The target is phospholipase A2 SSD1043 from Scolopendra dehaani.

Target sequence: SLANFFFMTLTAAKRSPQEYDGYGNYCGWGGEGTPVDSIDRCCQVHDNCYGTVNENECGHYIRNVKLIDYDWHMEGTEIVCDPKDDACGRALCKCDKDIIDCFNENDKDYNPEYNKVIG

Starting antibody Fv, numbered sequentially along each chain: VH: QVQLVQSGAEVKKPGASVKVSCKASGYTSTIQFINWMRQAPGQGLEWMGWIYLDSGFKTYADKFQGRVTFTLDTSISTAYMELSRLRSDDTAVYYCARMSPIIDQGLPWVDIWGQGTLVTVSS VL: DVVMTQSPLSLPVTLGQPASISCRSSQSLLSSSGTDRLHWYLQKPGQSPQLLIYLGSKRYSGVPDRFSGSGSGTDFTLKISRVEAEDVGVYYCMQSRVVSFTFGQGTKLEIK

Predicted structure:
Amino acid sequence: SLANFFFMTLTAAKRSPQEYDGYGNYCGWGGEGTPVDSIDRCCQVHDNCYGTVNENECGHYIRNVKLIDYDWHMEGTEIVCDPKDDACGRALCKCDKDIIDCFNENDKDYNPEYNKVIG
Amino acid sequence: QVQLVQSGAEVKKPGASVKVSCKASGYTSTIQFINWMRQAPGQGLEWMGWIYLDSGFKTYADKFQGRVTFTLDTSISTAYMELSRLRSDDTAVYYCARMSPIIDQGLPWVDIWGQGTLVTVSS
Amino acid sequence: DVVMTQSPLSLPVTLGQPASISCRSSQSLLSSSGTDRLHWYLQKPGQSPQLLIYLGSKRYSGVPDRFSGSGSGTDFTLKISRVEAEDVGVYYCMQSRVVSFTFGQGTKLEIK
């Protein structure tokens, strides 16, 4: 769920969730156009990940995938998705793990001027 | 010290709406979510949902979906809960609460509660 | 939704005697990190609820050590080693393992 993603970001990302929400063209709700940088590309990939998971691993759910809970924990600095979750939960967790890893790998490219909320 | 101070008691007729405020003071940077609960007279606690203060993202309990709206005014550190199309069984004390700022590897719990707001719905 | 079931619903206790309140969940509250997402609240007469115990067994700041929480998974217990007059009220368990958060029905503790 978005709650799982929020707390995963607080735990594992180099920046706060507020610094990513509203960033560029893809970080937050909706998205279109060309990603403005590598951080925004992380968000585009994440949006596409949710779309793919919604059609496949979560395709039997009638609920919004952003409301489906999963479990996770840290092993050192690595985000670990719970293998005991169902296929939908594991896939959503991987979407969220991957964007946080992407943010951390590309943190040097973060430009606060692309955050539409913070500016 | 964090405090949550709620608006005063309200008396409403069936079909009306009510908007309860929850003003934060103290270490407000430790407040990331405000949860809303209610308690009908002589009954237990019921979770209504939360609002994430950073983006305004909201989660409503299914029972209240379509009748409840959470909003915020960050300029005055105040969260709001509005319940529409009131019925007599909406008579309850409504509480706001801070989600714990302790970050561990899971969903937190509520720790600081407002004093409660009695909403009475009667003809 | 996760159903939280408390017993007993009414608990008359003699001052100075121990008390024990049970909370059972319809699914495990143990997270993959090894923490139980179960919390205990006390609502004293005329007051808002207050946090007593979080994560199954941890006492919140200012809570007397006569309160202890135990259990794991689906079965949890709140114990008061020696009940005092100020302990009167309704005790609730709450789970935060999944959204939506849910409470037990409450256990009303009274002095007989």

All complexes described here are models, and all outcomes are predicted from them rather than measured.

## Trial 1: heavy 108 and light 31

Heavy Pro108 to Asn, together with light Ser31 to Leu, ranks far worse than the start. Originally the proline rests against target Phe7 and the serine grazes target Asp71. The variant has no reliable modelled pose, so its contacts are unknown, and neither mutation can be singled out. The start remains the working design.

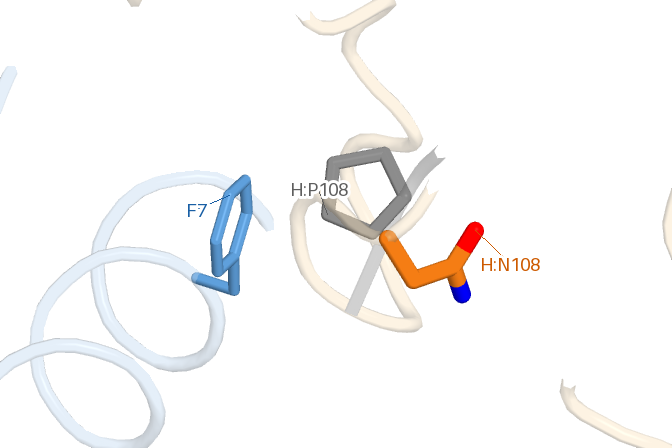
Heavy Pro108 to Asn near target Phe7, overlaid on the earlier pose, with the old side chain gray, the new one orange and target residues blue. These views use one predicted model apiece and draw its polar contacts as dashes; the discussion ignores those that don't recur across predictions.

## Trial 2: light 31

Light Ser31 to Ile also ranks far worse. The serine only brushes target Asp71, yet the isoleucine variant cannot be placed confidently. Both variants with a larger, hydrophobic residue here fare badly, suggesting that the site needs something small or polar.

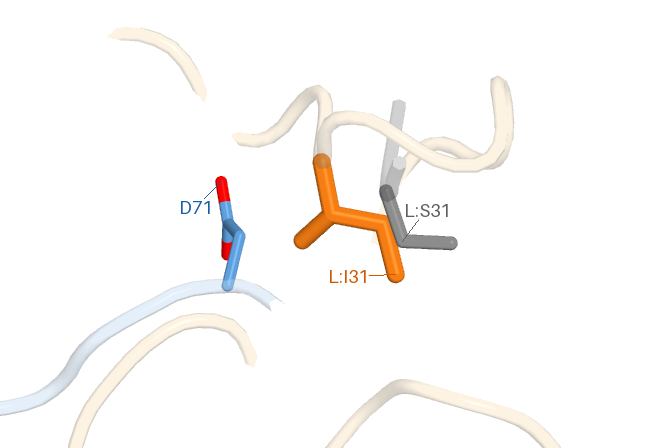
Light Ser31 to Ile beside target Asp71.

## Trial 3: heavy 54 and light 97

With heavy Asp54 to Gln and light Arg97 to Lys, predicted affinity increases. The glutamine keeps a hydrogen bond to target Gln18, and the lysine keeps a salt bridge to target Asp71, though each loses its predecessor's close packing. These contacts do not explain the gain. Both mutations enter the working design.

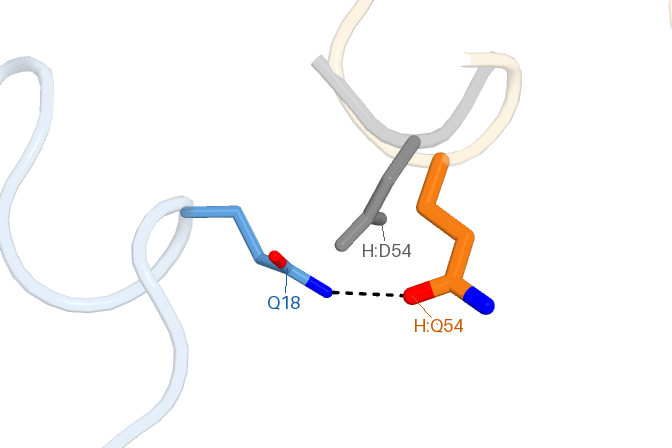
Heavy Asp54 to Gln near target Gln18, with the old binder overlaid on the new pose.

## Trial 4: light 32 and 99

Light Ser32 to Asn with light Val99 to Tyr sharply decreases predicted affinity. In the working design, the serine hydrogen-bonds with target Asp71, Trp72 and His73 and sits against target Asp82, while the valine's backbone bonds to target Asp69. No dependable pose emerges for the variant. Larger side chains may crowd these bonds, but either mutation could be responsible.

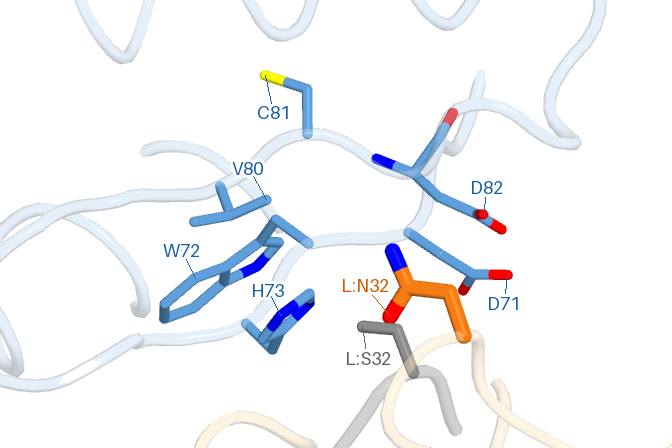
Light Ser32 to Asn among target Asp71, Trp72, His73 and Asp82.

## Trial 5: heavy 105 and 108

Combining heavy Gln105 to Leu with heavy Pro108 to Ile ranks far worse. The glutamine lies against target Met74 and hydrogen-bonds to its backbone, and the proline meets target Phe7. A leucine side chain cannot make that bond, and isoleucine lacks proline's restraint on the loop. Either could matter, but the variant's pose is too uncertain to tell.

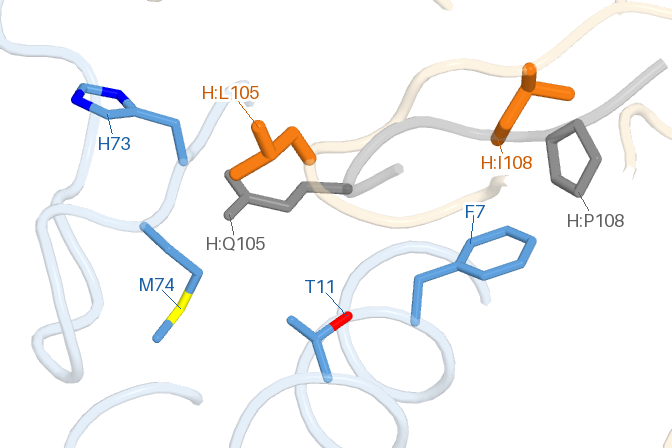
Heavy Gln105 to Leu and Pro108 to Ile, with target Phe7, Thr11, His73 and Met74.

## Trial 6: light 58

Light Lys58 to Asn leaves the ranking about the same. Neither residue makes a lasting contact with the target, which probably explains why losing the charge matters so little. The mutation is not kept.

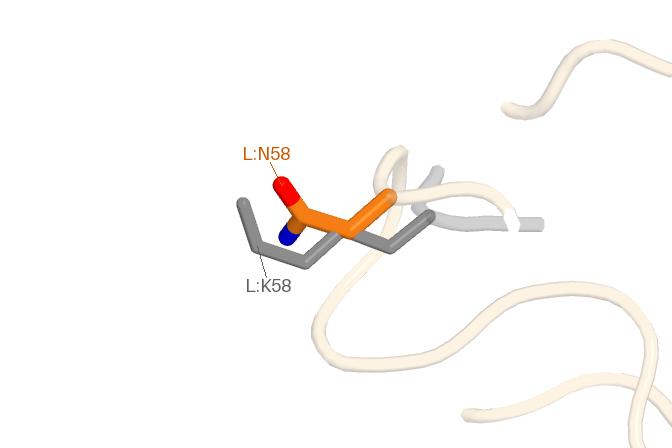
Light Lys58 to Asn, with no target residue near enough to draw.

## Trial 7: heavy 105

On its own, heavy Gln105 to Leu ranks worse. The hydrogen bond and packing with target Met74 disappear, as does the bond from light Ser32 to the backbone of target Trp72. The glutamine's amide therefore seems to help anchor the antibody on this strand. The drop is smaller than in trial 5, implying that heavy Pro108 to Ile adds to the damage there.

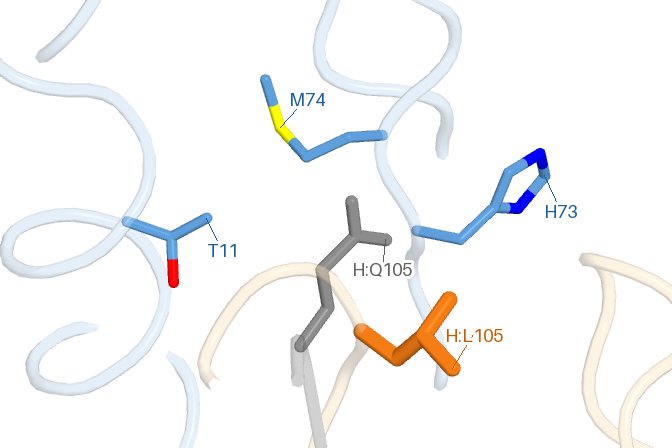
Heavy Gln105 to Leu near target Thr11, His73 and Met74.

## Trial 8: heavy 52

Heavy Tyr52 to Thr brings a large decrease in predicted affinity. The tyrosine lies against target Phe6, and the variant yields no trustworthy pose. Threonine is probably too short to replace that aromatic surface.

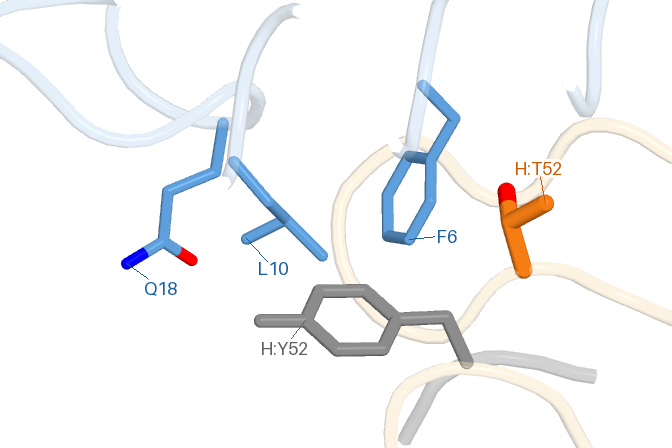
Heavy Tyr52 to Thr with target Phe6, Leu10 and Gln18.

## Trial 9: heavy 107 and light 99

After heavy Leu107 to Val and light Val99 to Phe, predicted affinity is essentially unchanged. The shorter heavy residue loses target Phe7, while the new phenylalanine trades a backbone bond to target Asp69 for contact with target Ala3 and Phe7. Elsewhere, heavy Trp50 gains packing with target Phe6, and heavy Gln105 loses packing with target Met74. Gains and losses may cancel, and neither mutation is kept.

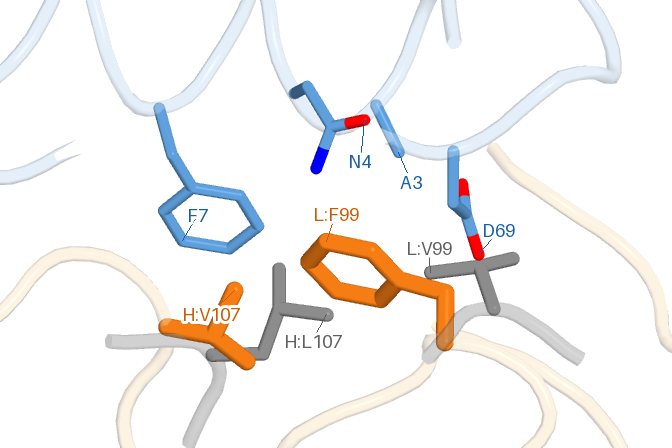
Light Val99 to Phe and heavy Leu107 to Val around target Ala3, Asn4, Phe7 and Asp69.

## Trial 10: light 33

Light Ser33 to Asn ranks about level with the working design. Both small polar residues rest against target His73, and a new hydrogen bond from light Ser31 to target Asp71 brings no evident benefit. The serine stays.

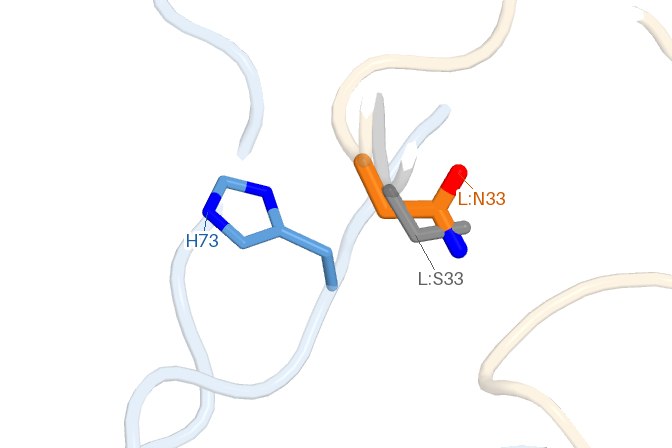
Light Ser33 to Asn beside target His73.

## Trial 11: heavy 103

Heavy Ile103 to Leu ranks better and joins the working design. The isoleucine has no consistent target contact, whereas leucine just reaches target Leu10. Its different branching may suit this hydrophobic spot, but so faint a contact explains little, especially as heavy Gln54 loses its hydrogen bond to target Gln18.

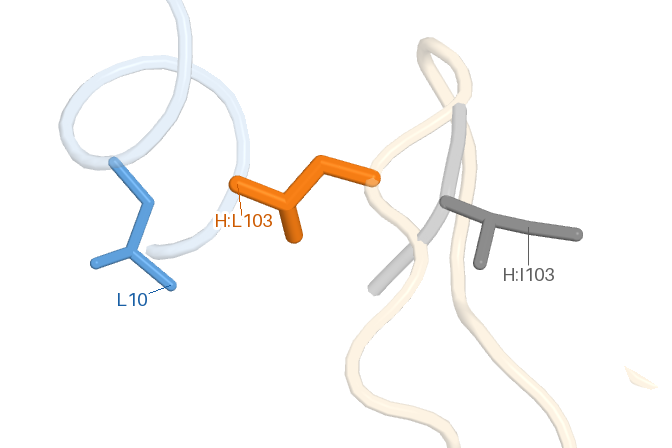
Heavy Ile103 to Leu near target Leu10.

## Trial 12: heavy 33 and 57

With heavy Phe33 to Trp and heavy Phe57 to Leu, predicted affinity decreases steeply. Both original rings press against target Phe6, and heavy Phe33 also meets target Phe7. The variant cannot be positioned reliably. Tryptophan may be too bulky, or leucine may cover too little surface, and this trial cannot separate the two.

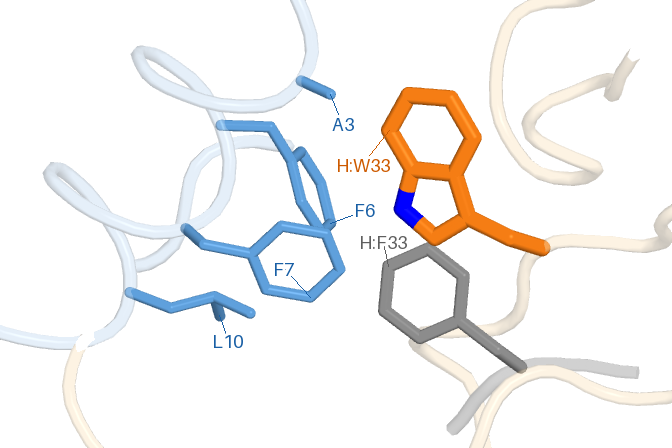
Heavy Phe33 to Trp among target Ala3, Phe6, Phe7 and Leu10.

## Trial 13: light 98

Light Val98 to Pro increases predicted affinity and is carried forward. Where valine lies against the charged target Asp69, proline meets target Ala3 and Phe7, plausibly better partners for a nonpolar ring. Heavy Tyr52 and Ile102 also settle against target Leu10, and light Ser32 gains a bond to the backbone of target His73.

In exchange, heavy Trp50 loses target Ala3, heavy Leu107 loses target Phe7, and light Val99 loses its backbone bond to target Asp69. Such widespread changes suggest that the antibody sits a little differently.

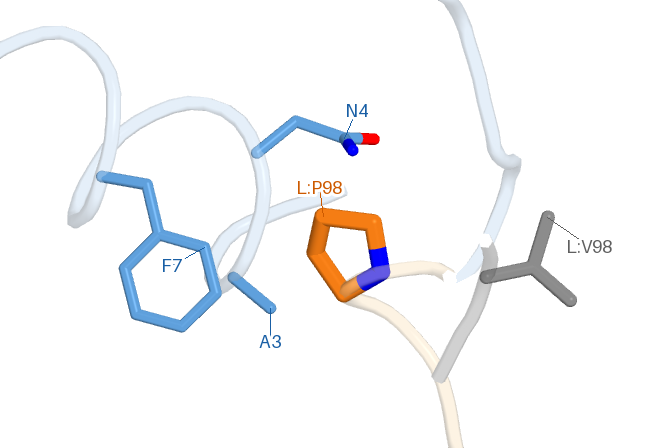
Light Val98 to Pro near target Ala3, Asn4 and Phe7, with the old binder overlaid on the new pose.

## Trial 14: heavy 55 and light 30

Pairing heavy Ser55 to Phe with light Leu30 to Ile ranks far worse. The phenylalanine makes fuller contact with target Gln18 than serine does, and light residue 30 only skims target Asp71 either way. However, heavy Ile102 loses target Leu10, and heavy Gln105 loses its hold on target Met74. Those losses may outweigh the local gain, though neither mutation is tested alone.

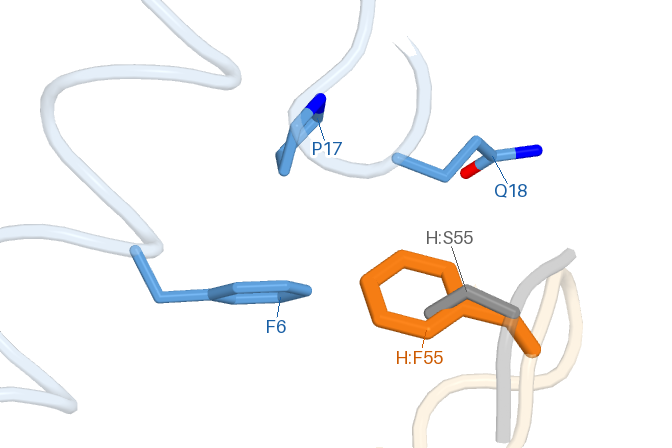
Heavy Ser55 to Phe with target Phe6, Pro17 and Gln18.

## Trial 15: heavy 104

Heavy Asp104 to Gly greatly decreases predicted affinity. The aspartate only grazes target Thr11 and Met74, and glycine only grazes target His73. Although light Val99 gains contact with target Ala3, heavy Gln105 loses packing with target Met74, and light Ser32 loses its bonds to target Asp71 and Trp72. The effect is probably indirect, with flexible glycine loosening the heavy CDR3 loop.

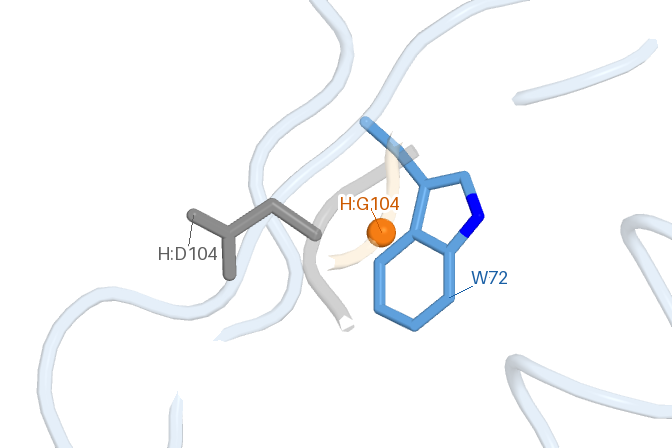
Heavy Asp104 to Gly near target Trp72, with the old binder overlaid on the new pose.

## Trial 16: light 98

Light Pro98 to Lys ranks worse. Like the earlier valine, lysine lies against target Asp69 instead of target Ala3 and Phe7. Heavy Leu107 and light Val99 recover the contacts lost in trial 13, and heavy Asp62 forms a salt bridge with target Arg63. Meanwhile, heavy Ile102 loses target Leu10, light Ser32 loses its bond to the backbone of target His73, and light Arg37 loses its salt bridge to target Asp71. Of the three residues tried here, proline appears to seat the interface best.

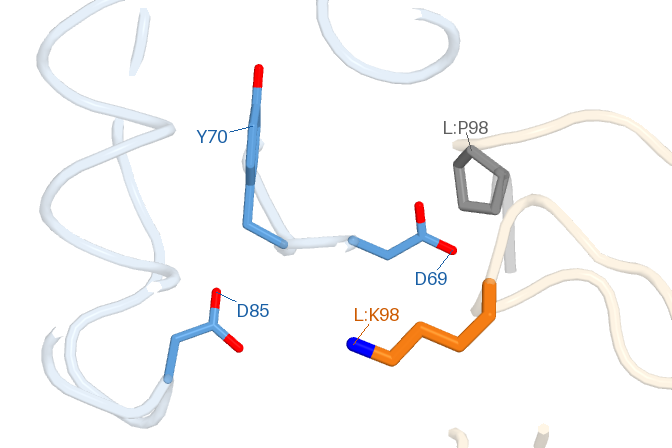
Light Pro98 to Lys near target Asp69, Tyr70 and Asp85, with the old binder overlaid on the new pose.

## The final design

The best design overall comes from trial 13. It carries heavy Asp54 to Gln, heavy Ile103 to Leu, light Arg97 to Lys and light Val98 to Pro. It ranks far better than the start, with moderate confidence in its predicted interface.

Final sequence: VH: QVQLVQSGAEVKKPGASVKVSCKASGYTSTIQFINWMRQAPGQGLEWMGWIYLQSGFKTYADKFQGRVTFTLDTSISTAYMELSRLRSDDTAVYYCARMSPILDQGLPWVDIWGQGTLVTVSS VL: DVVMTQSPLSLPVTLGQPASISCRSSQSLLSSSGTDRLHWYLQKPGQSPQLLIYLGSKRYSGVPDRFSGSGSGTDFTLKISRVEAEDVGVYYCMQSKPVSFTFGQGTKLEIK

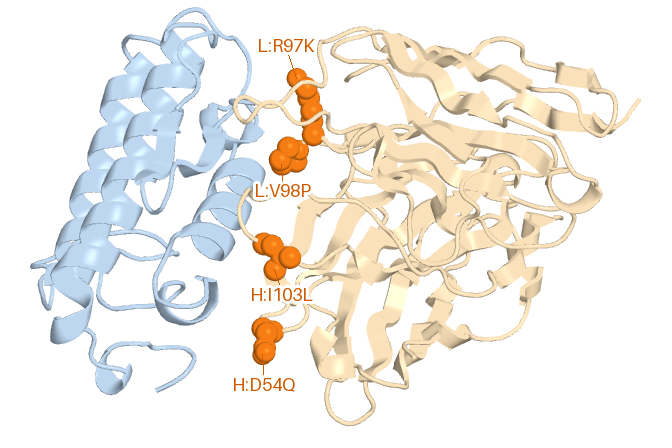
The whole final complex, with the target pale blue, the binder pale orange and side chains that differ from the start as orange spheres.

## What this target wants

The predictions favor aromatic and other nonpolar side chains over the target's helical patch of Ala3, Phe6, Phe7 and Leu10. Heavy Phe33, Trp50, Tyr52 and Phe57 supply the aromatic rings, and heavy Met99, Ile102 and Pro108 complete the cover with light Pro98.

Along target residues 69 to 74, they favor polar partners. Small light Ser32 hydrogen-bonds with target Asp71, Trp72 and His73, and the amide of heavy Gln105 reaches the backbone of target Met74. Positive charges meet the acids, with light Arg37 pairing with target Asp71 and light Lys97, in the final model, with target Asp69.

The predictions argue against shrinking heavy Tyr52, making heavy Gln105 or light Ser31 hydrophobic, putting glycine at heavy 104, or replacing light Pro98 with lysine. Changes at heavy 33, 55, 57 and 108 and at light 30 and 32 also look risky, though that evidence comes only from paired mutations.